The target was a bacterial DUF4258 domain-containing protein.

Target sequence: MVKIVWSDYIQYRATLRGFDLEQIEEILRFSAEKYYDSATSRLVVVGKHNNDLVLIPYEENPDLIMPVTIHVTTRQQVRFRLKTGRFVIYESYKNDLF

Starting antibody Fv, numbered sequentially along each chain: VH: QVQLQQSGPELVRPGASVKMSCKASGYIFTFGNMHWVKQRPGQALEWIGMIDPRKGEETLNQKFRGKATLNVDKSSNTAYMQLSSLTSEDSAVYYCARLDGEETYWGQGTTLTVSS VL: DIQMTQSPASLSASVGETVTITCRASENIGDSLTWYQQKQGKSPQLLVYNANNLAEGVPSRFSGSGSGTQFSLKINSLQPEDFGGYFCQHSLIAPFTFGGGTKLEVK

Every structure and binding effect described here was computed, not measured.

## Candidate 1

Changing heavy-chain lysine 55 to isoleucine, light-chain aspartate 31 to asparagine and light-chain serine 91 to leucine was worth a look because it left predicted binding about level. Light-chain position 31, in CDR-L1, moved its hydrogen bond from target Gln77 to Arg81. Leu91 kept a backbone hydrogen bond to target Arg86, and position 55 made no steady contact either way. The starting design remained the running best.

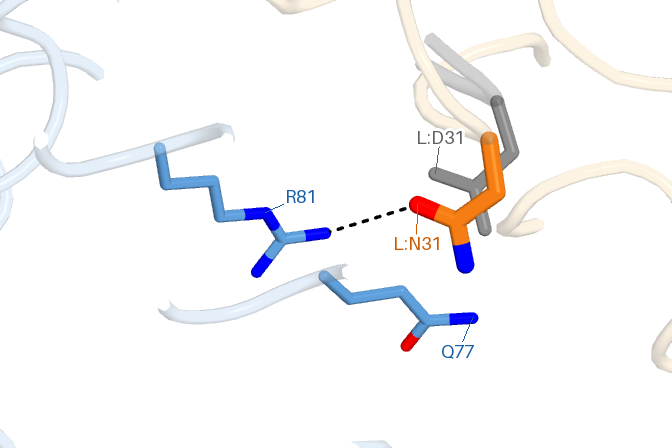
Light-chain aspartate 31 to asparagine near target Gln77 and Arg81, with the old side chain gray, the new one orange and target residues blue. Dashes in these pictures mark polar contacts in a single prediction; the description keeps to bonds found in a majority of the models.

## Candidate 2

Introducing light-chain serine 91 to leucine and phenylalanine 96 to leucine, both in CDR-L3, brought a decline in predicted binding. Leu91 again held the backbone bond to target Arg86, but Leu96 lost the ring's contact with target Ala39, and light-chain Ile93 left Arg86. The smaller side chain at 96 was the likelier cause, though it was not tested alone. Neither replacement was kept.

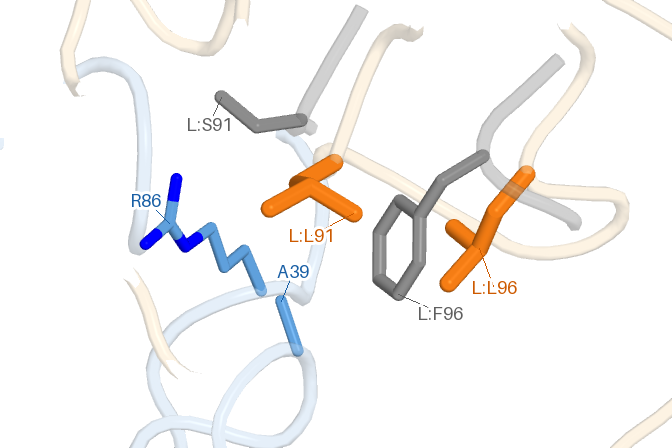
Light-chain serine 91 to leucine and phenylalanine 96 to leucine, with target Ala39 and Arg86.

## Candidate 3

The predicted effect of heavy-chain threonine 30 to lysine, heavy-chain tyrosine 105 to leucine and light-chain leucine 92 to aspartate was neutral. Leu92 had rested against target Phe80, Thr84 and Arg86, whereas Asp92 reached only Thr84, adding a hydrogen bond. Lys30 gained a backbone bond to target Glu59, and position 105 stayed clear of the target. Gains and losses may have cancelled, and the running best stood.

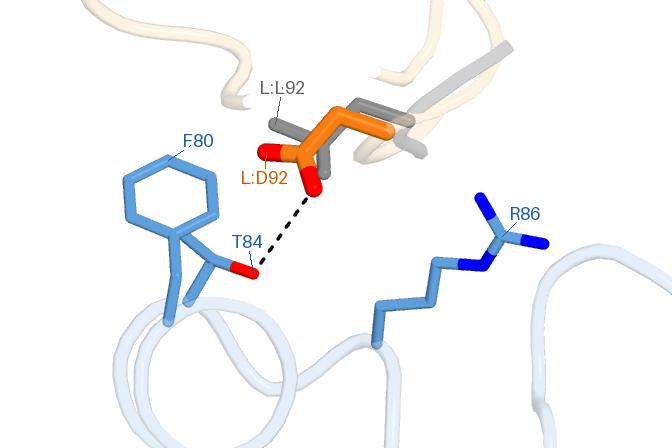
Light-chain leucine 92 to aspartate, with target Phe80, Thr84 and Arg86.

## Candidate 4

Heavy-chain glycine 32 to alanine, light-chain glutamate 56 to lysine and light-chain phenylalanine 96 to valine together impaired predicted binding severely. No reliable complex emerged, so new contacts could not be read. The candidate had reversed a charge beside target Tyr12, shrunk the side chain touching target Ala39 and removed a flexible CDR-H1 glycine. Any of these could have mattered, and all were dropped.

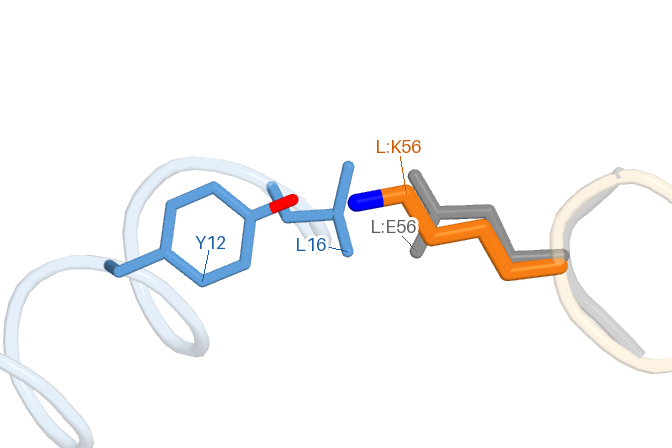
Light-chain glutamate 56 to lysine, laid onto the earlier pose, with target Tyr12 and Leu16.

## Candidate 5

Introducing heavy-chain asparagine 33 to histidine alone gave a decline in predicted binding. This CDR-H1 asparagine had hydrogen-bonded to target Ser41. Histidine did so too, adding packing and a backbone bond, so the contacts did not explain the loss. Asparagine was retained.

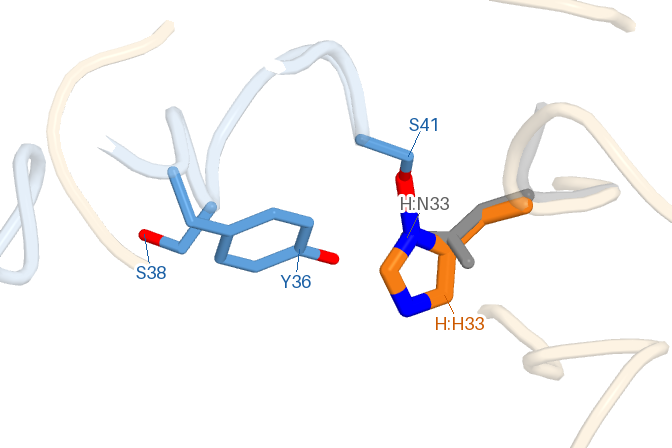
Heavy-chain asparagine 33 to histidine, with target Tyr36, Ser38 and Ser41.

## Candidate 6

The predicted effect of heavy-chain glycine 32 to proline, light-chain glycine 30 to tyrosine and light-chain serine 91 to isoleucine was strongly negative. Light-chain Gly30 had grazed target Phe80 and Ser91 had bonded to target Arg86, but the candidate could not be placed with confidence. Replacing glycines with rigid or bulky residues may have distorted the loops. Nothing was kept.

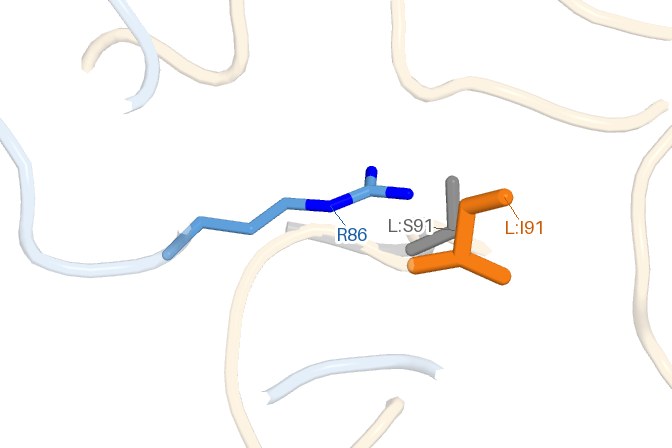
Light-chain serine 91 to isoleucine, laid onto the earlier pose, with target Arg86.

## Candidate 7

Changing heavy-chain phenylalanine 31 to aspartate, light-chain asparagine 28 to aspartate and light-chain glutamate 56 to arginine greatly impaired predicted binding and left the pose uncertain. Phe31 had lain against target Glu59 and Met66, and Asn28 against target Phe80. Acids plausibly suited neither site, particularly beside Glu59, but the charge reversal at 56 could also have contributed. The running best was unchanged.

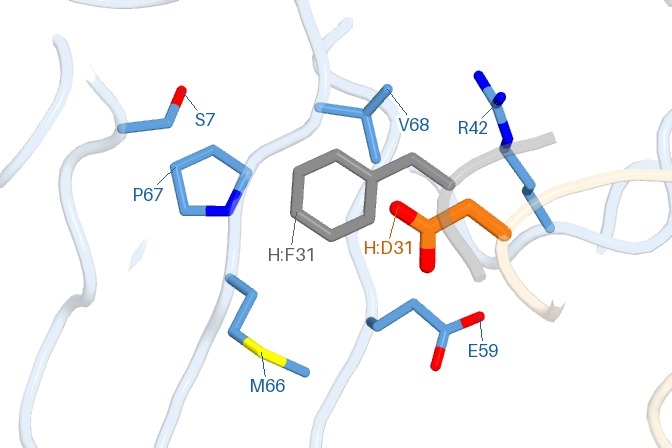
Heavy-chain phenylalanine 31 to aspartate, with target Arg42, Glu59, Met66 and Val68.

## Candidate 8

Introducing heavy-chain arginine 54 to lysine, glycine 101 to tryptophan and glutamate 102 to aspartate produced an improvement in predicted binding. In CDR-H2, Lys54 formed a salt bridge with target Glu59, which arginine had only brushed. In CDR-H3, Gly101 had made no steady contact, while Trp101 hydrogen-bonded to target Asp37 and Thr40 and filled a site including Leu55, Pro57 and His71. The shorter Asp102 kept the salt bridge to target Arg13 and added hydrogen bonds to Tyr9 and Thr69. Credit could not be divided, and all three entered the new running best.

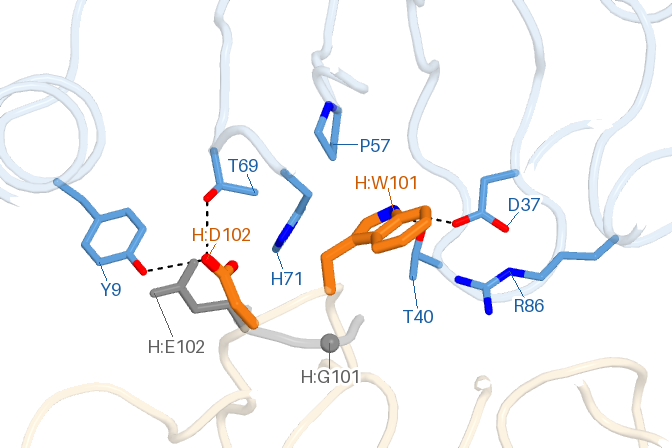
Heavy-chain glycine 101 to tryptophan and glutamate 102 to aspartate, with target Tyr9, Asp37, Thr40, Pro57, Thr69 and His71.

## Candidate 9

The predicted effect of heavy-chain aspartate 100 to serine, heavy-chain tryptophan 101 to tyrosine and light-chain isoleucine 93 to lysine was sharply negative. Ser100 reduced a salt bridge with target Arg42 to a hydrogen bond. Tyr101 filled much of the tryptophan's site but missed target Arg81, Arg86 and Phe87, and Lys93 lost contact with target Gly85. The broken charge pair was one plausible cause. The candidate was discarded.

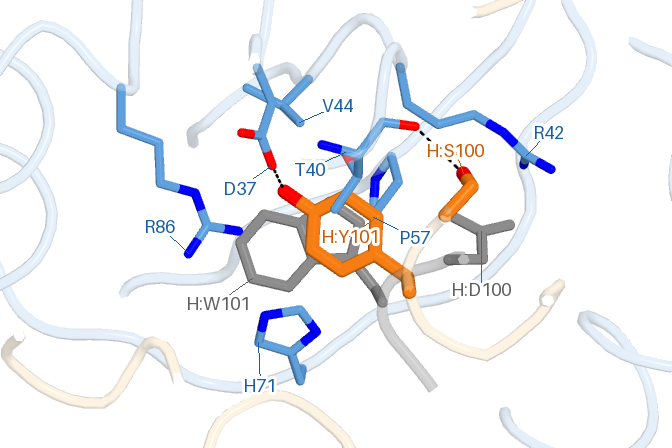
Heavy-chain tryptophan 101 to tyrosine and aspartate 100 to serine, with target Asp37, Thr40, Arg42, Pro57 and His71.

## Candidate 10

Heavy-chain glutamate 103 to leucine was worth a look because it improved predicted binding. The CDR-H3 glutamate had hardly reached target Tyr9, whereas leucine settled against Tyr9 and Thr69. A nonpolar side chain probably suited that ring and methyl group better than a charge did. This became the running best.

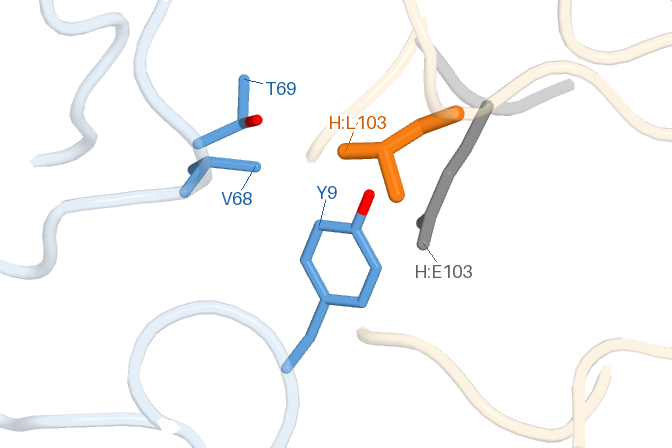
Heavy-chain glutamate 103 to leucine, with target Tyr9, Val68 and Thr69.

## Candidate 11

Introducing light-chain glutamate 56 to phenylalanine and phenylalanine 96 to leucine brought a steep decline in predicted binding. In CDR-L2, Phe56 lay against target Tyr9 and Tyr12 but could not make glutamate's hydrogen bond to Tyr12, and light-chain Leu54 lost its backbone bond to target Arg17. Leu96 scarcely reached target Ala39. The added aromatic contact apparently did not compensate, and both replacements were dropped.

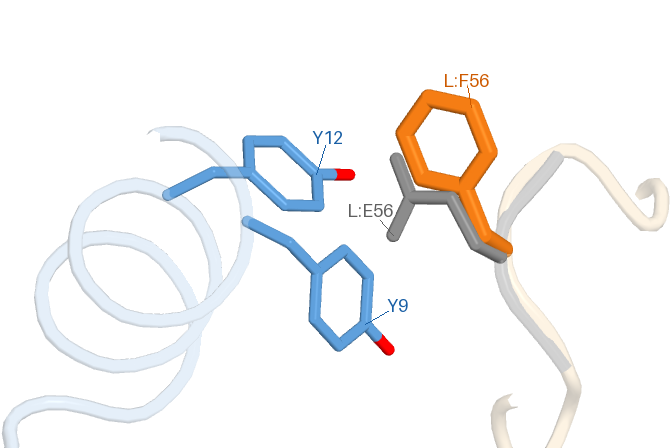
Light-chain glutamate 56 to phenylalanine, with target Tyr9 and Tyr12.

## Candidate 12

The predicted effect of heavy-chain tryptophan 101 to threonine with light-chain aspartate 31 to methionine was positive. Thr101 traded packing against target Thr40, Leu55 and His71 for a hydrogen bond to His71. Met31 still touched target Gln77 but gave up a hydrogen bond there and a salt bridge to Arg81. These contacts did not readily explain the gain, though they suggested that the bulky ring was dispensable. Both replacements joined the running best.

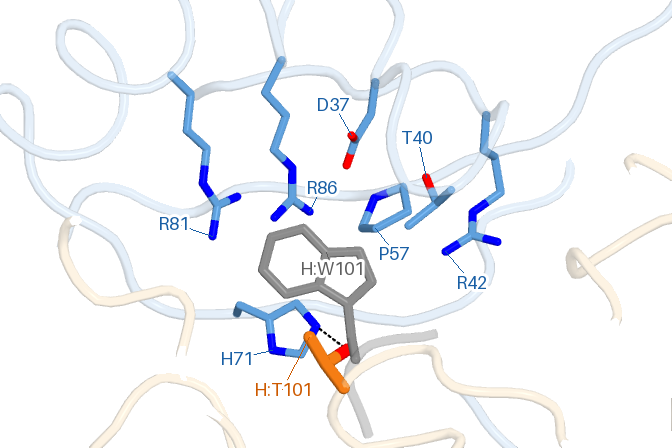
Heavy-chain tryptophan 101 to threonine, with target Asp37, Thr40, Pro57 and His71.

## Candidate 13

Heavy-chain aspartate 52 to glutamate, heavy-chain aspartate 100 to tyrosine and light-chain tyrosine 49 to phenylalanine together impaired predicted binding badly. Glu52 touched target Ser41 as before. Tyr100 packed against target Thr40, Arg42 and Pro57 but lost the Arg42 salt bridge. The framework residue Phe49 stayed on target His71 but lacked the hydroxyl that had bonded to Arg13. Losing polar partners for both arginines was the likely cost, and the running best stood.

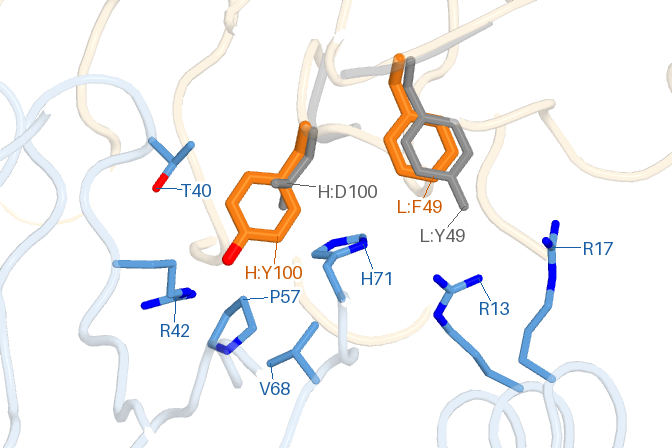
Heavy-chain aspartate 100 to tyrosine and light-chain tyrosine 49 to phenylalanine, with target Arg13, Thr40, Arg42, Pro57 and His71.

## Candidate 14

Introducing heavy-chain asparagine 33 to valine, light-chain leucine 92 to arginine and light-chain phenylalanine 96 to leucine caused a large decline in predicted binding, with no dependable pose. Valine could not reproduce asparagine's side-chain hydrogen bonds around target Ala39, Thr40 and Ser41. Arg92 may have been repelled by target Arg86, and Leu96 had reached Ala39 poorly before. None was carried forward.

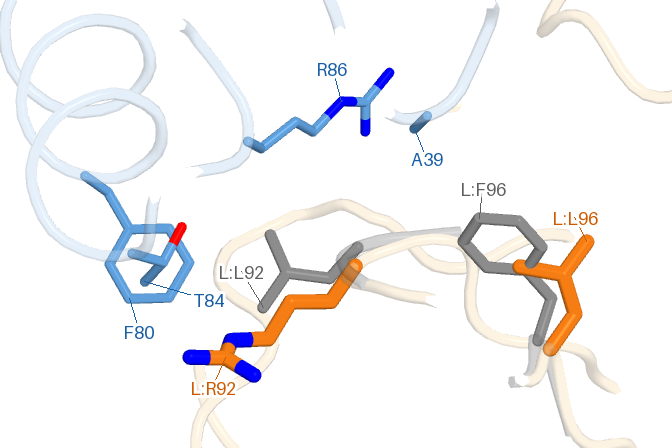
Light-chain leucine 92 to arginine and phenylalanine 96 to leucine, with target Ala39, Phe80, Thr84 and Arg86.

## Candidate 15

The predicted effect of heavy-chain phenylalanine 31 to serine and tyrosine 105 to leucine was neutral. Ser31 kept the backbone bond to target Arg42 and exchanged packing on Met66 and Val68 for hydrogen bonds to Arg42 and Glu59, apparently an even trade. Position 105 again made no steady contact. The running best was retained.

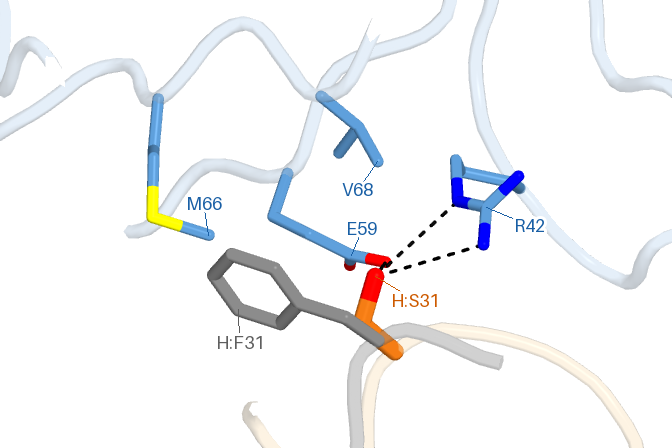
Heavy-chain phenylalanine 31 to serine, with target Arg42, Glu59, Met66 and Val68.

## Candidate 16

Heavy-chain phenylalanine 31 to isoleucine was worth a look because it hardly moved predicted binding. Isoleucine preserved the backbone bond to target Arg42 and the packing against Glu59, Met66 and Val68, so an aromatic ring seemed unnecessary. Phenylalanine stayed.

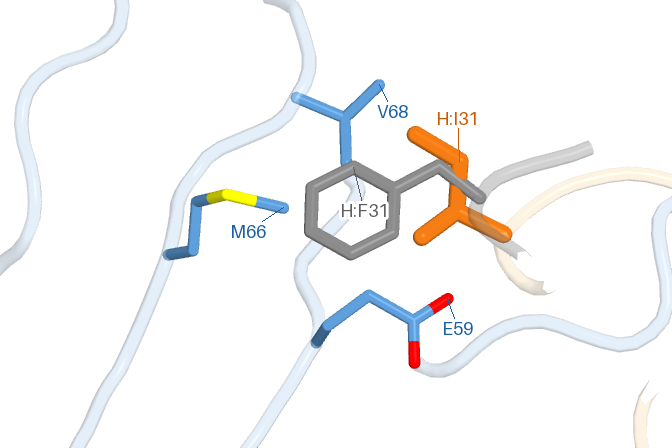
Heavy-chain phenylalanine 31 to isoleucine, with target Glu59, Met66 and Val68.

## Candidate 17

Introducing light-chain methionine 31 to tyrosine gave no real shift in predicted binding. Both side chains leaned on target Gln77, and the ring found no further partner. Methionine stayed.

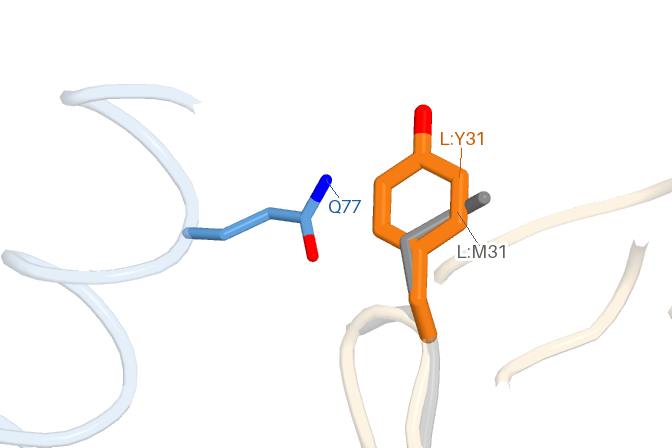
Light-chain methionine 31 to tyrosine, with target Gln77.

## What the predictions favored

Candidate 12 was the best overall, with a confidently modelled interface and predicted binding far better than the start. It carried heavy-chain Lys54, Thr101, Asp102 and Leu103, and light-chain Met31.

Final sequence: VH: QVQLQQSGPELVRPGASVKMSCKASGYIFTFGNMHWVKQRPGQALEWIGMIDPKKGEETLNQKFRGKATLNVDKSSNTAYMQLSSLTSEDSAVYYCARLDTDLTYWGQGTTLTVSS VL: DIQMTQSPASLSASVGETVTITCRASENIGMSLTWYQQKQGKSPQLLVYNANNLAEGVPSRFSGSGSGTQFSLKINSLQPEDFGGYFCQHSLIAPFTFGGGTKLEVK

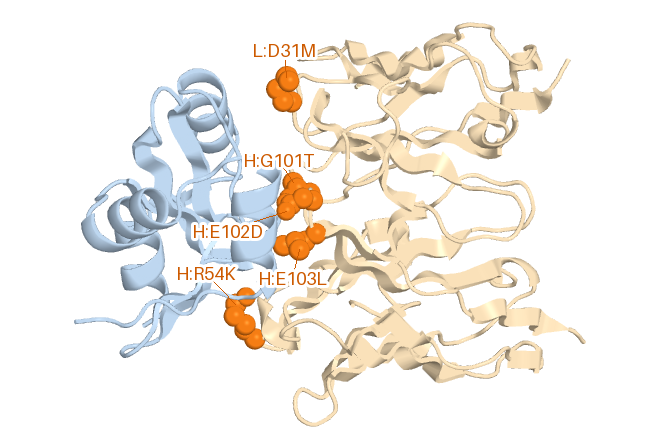
The final complex, with the target pale blue, the binder pale orange and side chains differing from the start as orange spheres.

On the heavy chain, the predictions favored acids at 100 and 102 facing target Arg42 and Arg13, lysine at 54 facing Glu59, and a small hydrogen-bonding residue at 101 beside His71. The clearest single-replacement evidence supported nonpolar Leu103 against target Tyr9 and Thr69, and asparagine over histidine at 33 beside Ser41.

On the light chain, they favored keeping Tyr49 and Glu56 for hydrogen bonds to target Arg13 and Tyr12, and Phe96 for reaching Ala39. Leu92 covered target Phe80, Thr84 and Arg86, although a candidate with aspartate there held level. Position 31 on each chain tolerated varied uncharged side chains.

The predictions argued against replacing heavy-chain Asp100 or Gly32, shrinking light-chain Phe96, removing the acid at light-chain 56, or placing like charges beside target Glu59 or Arg86. Each of these warnings came from combined replacements, so individual blame remained an inference.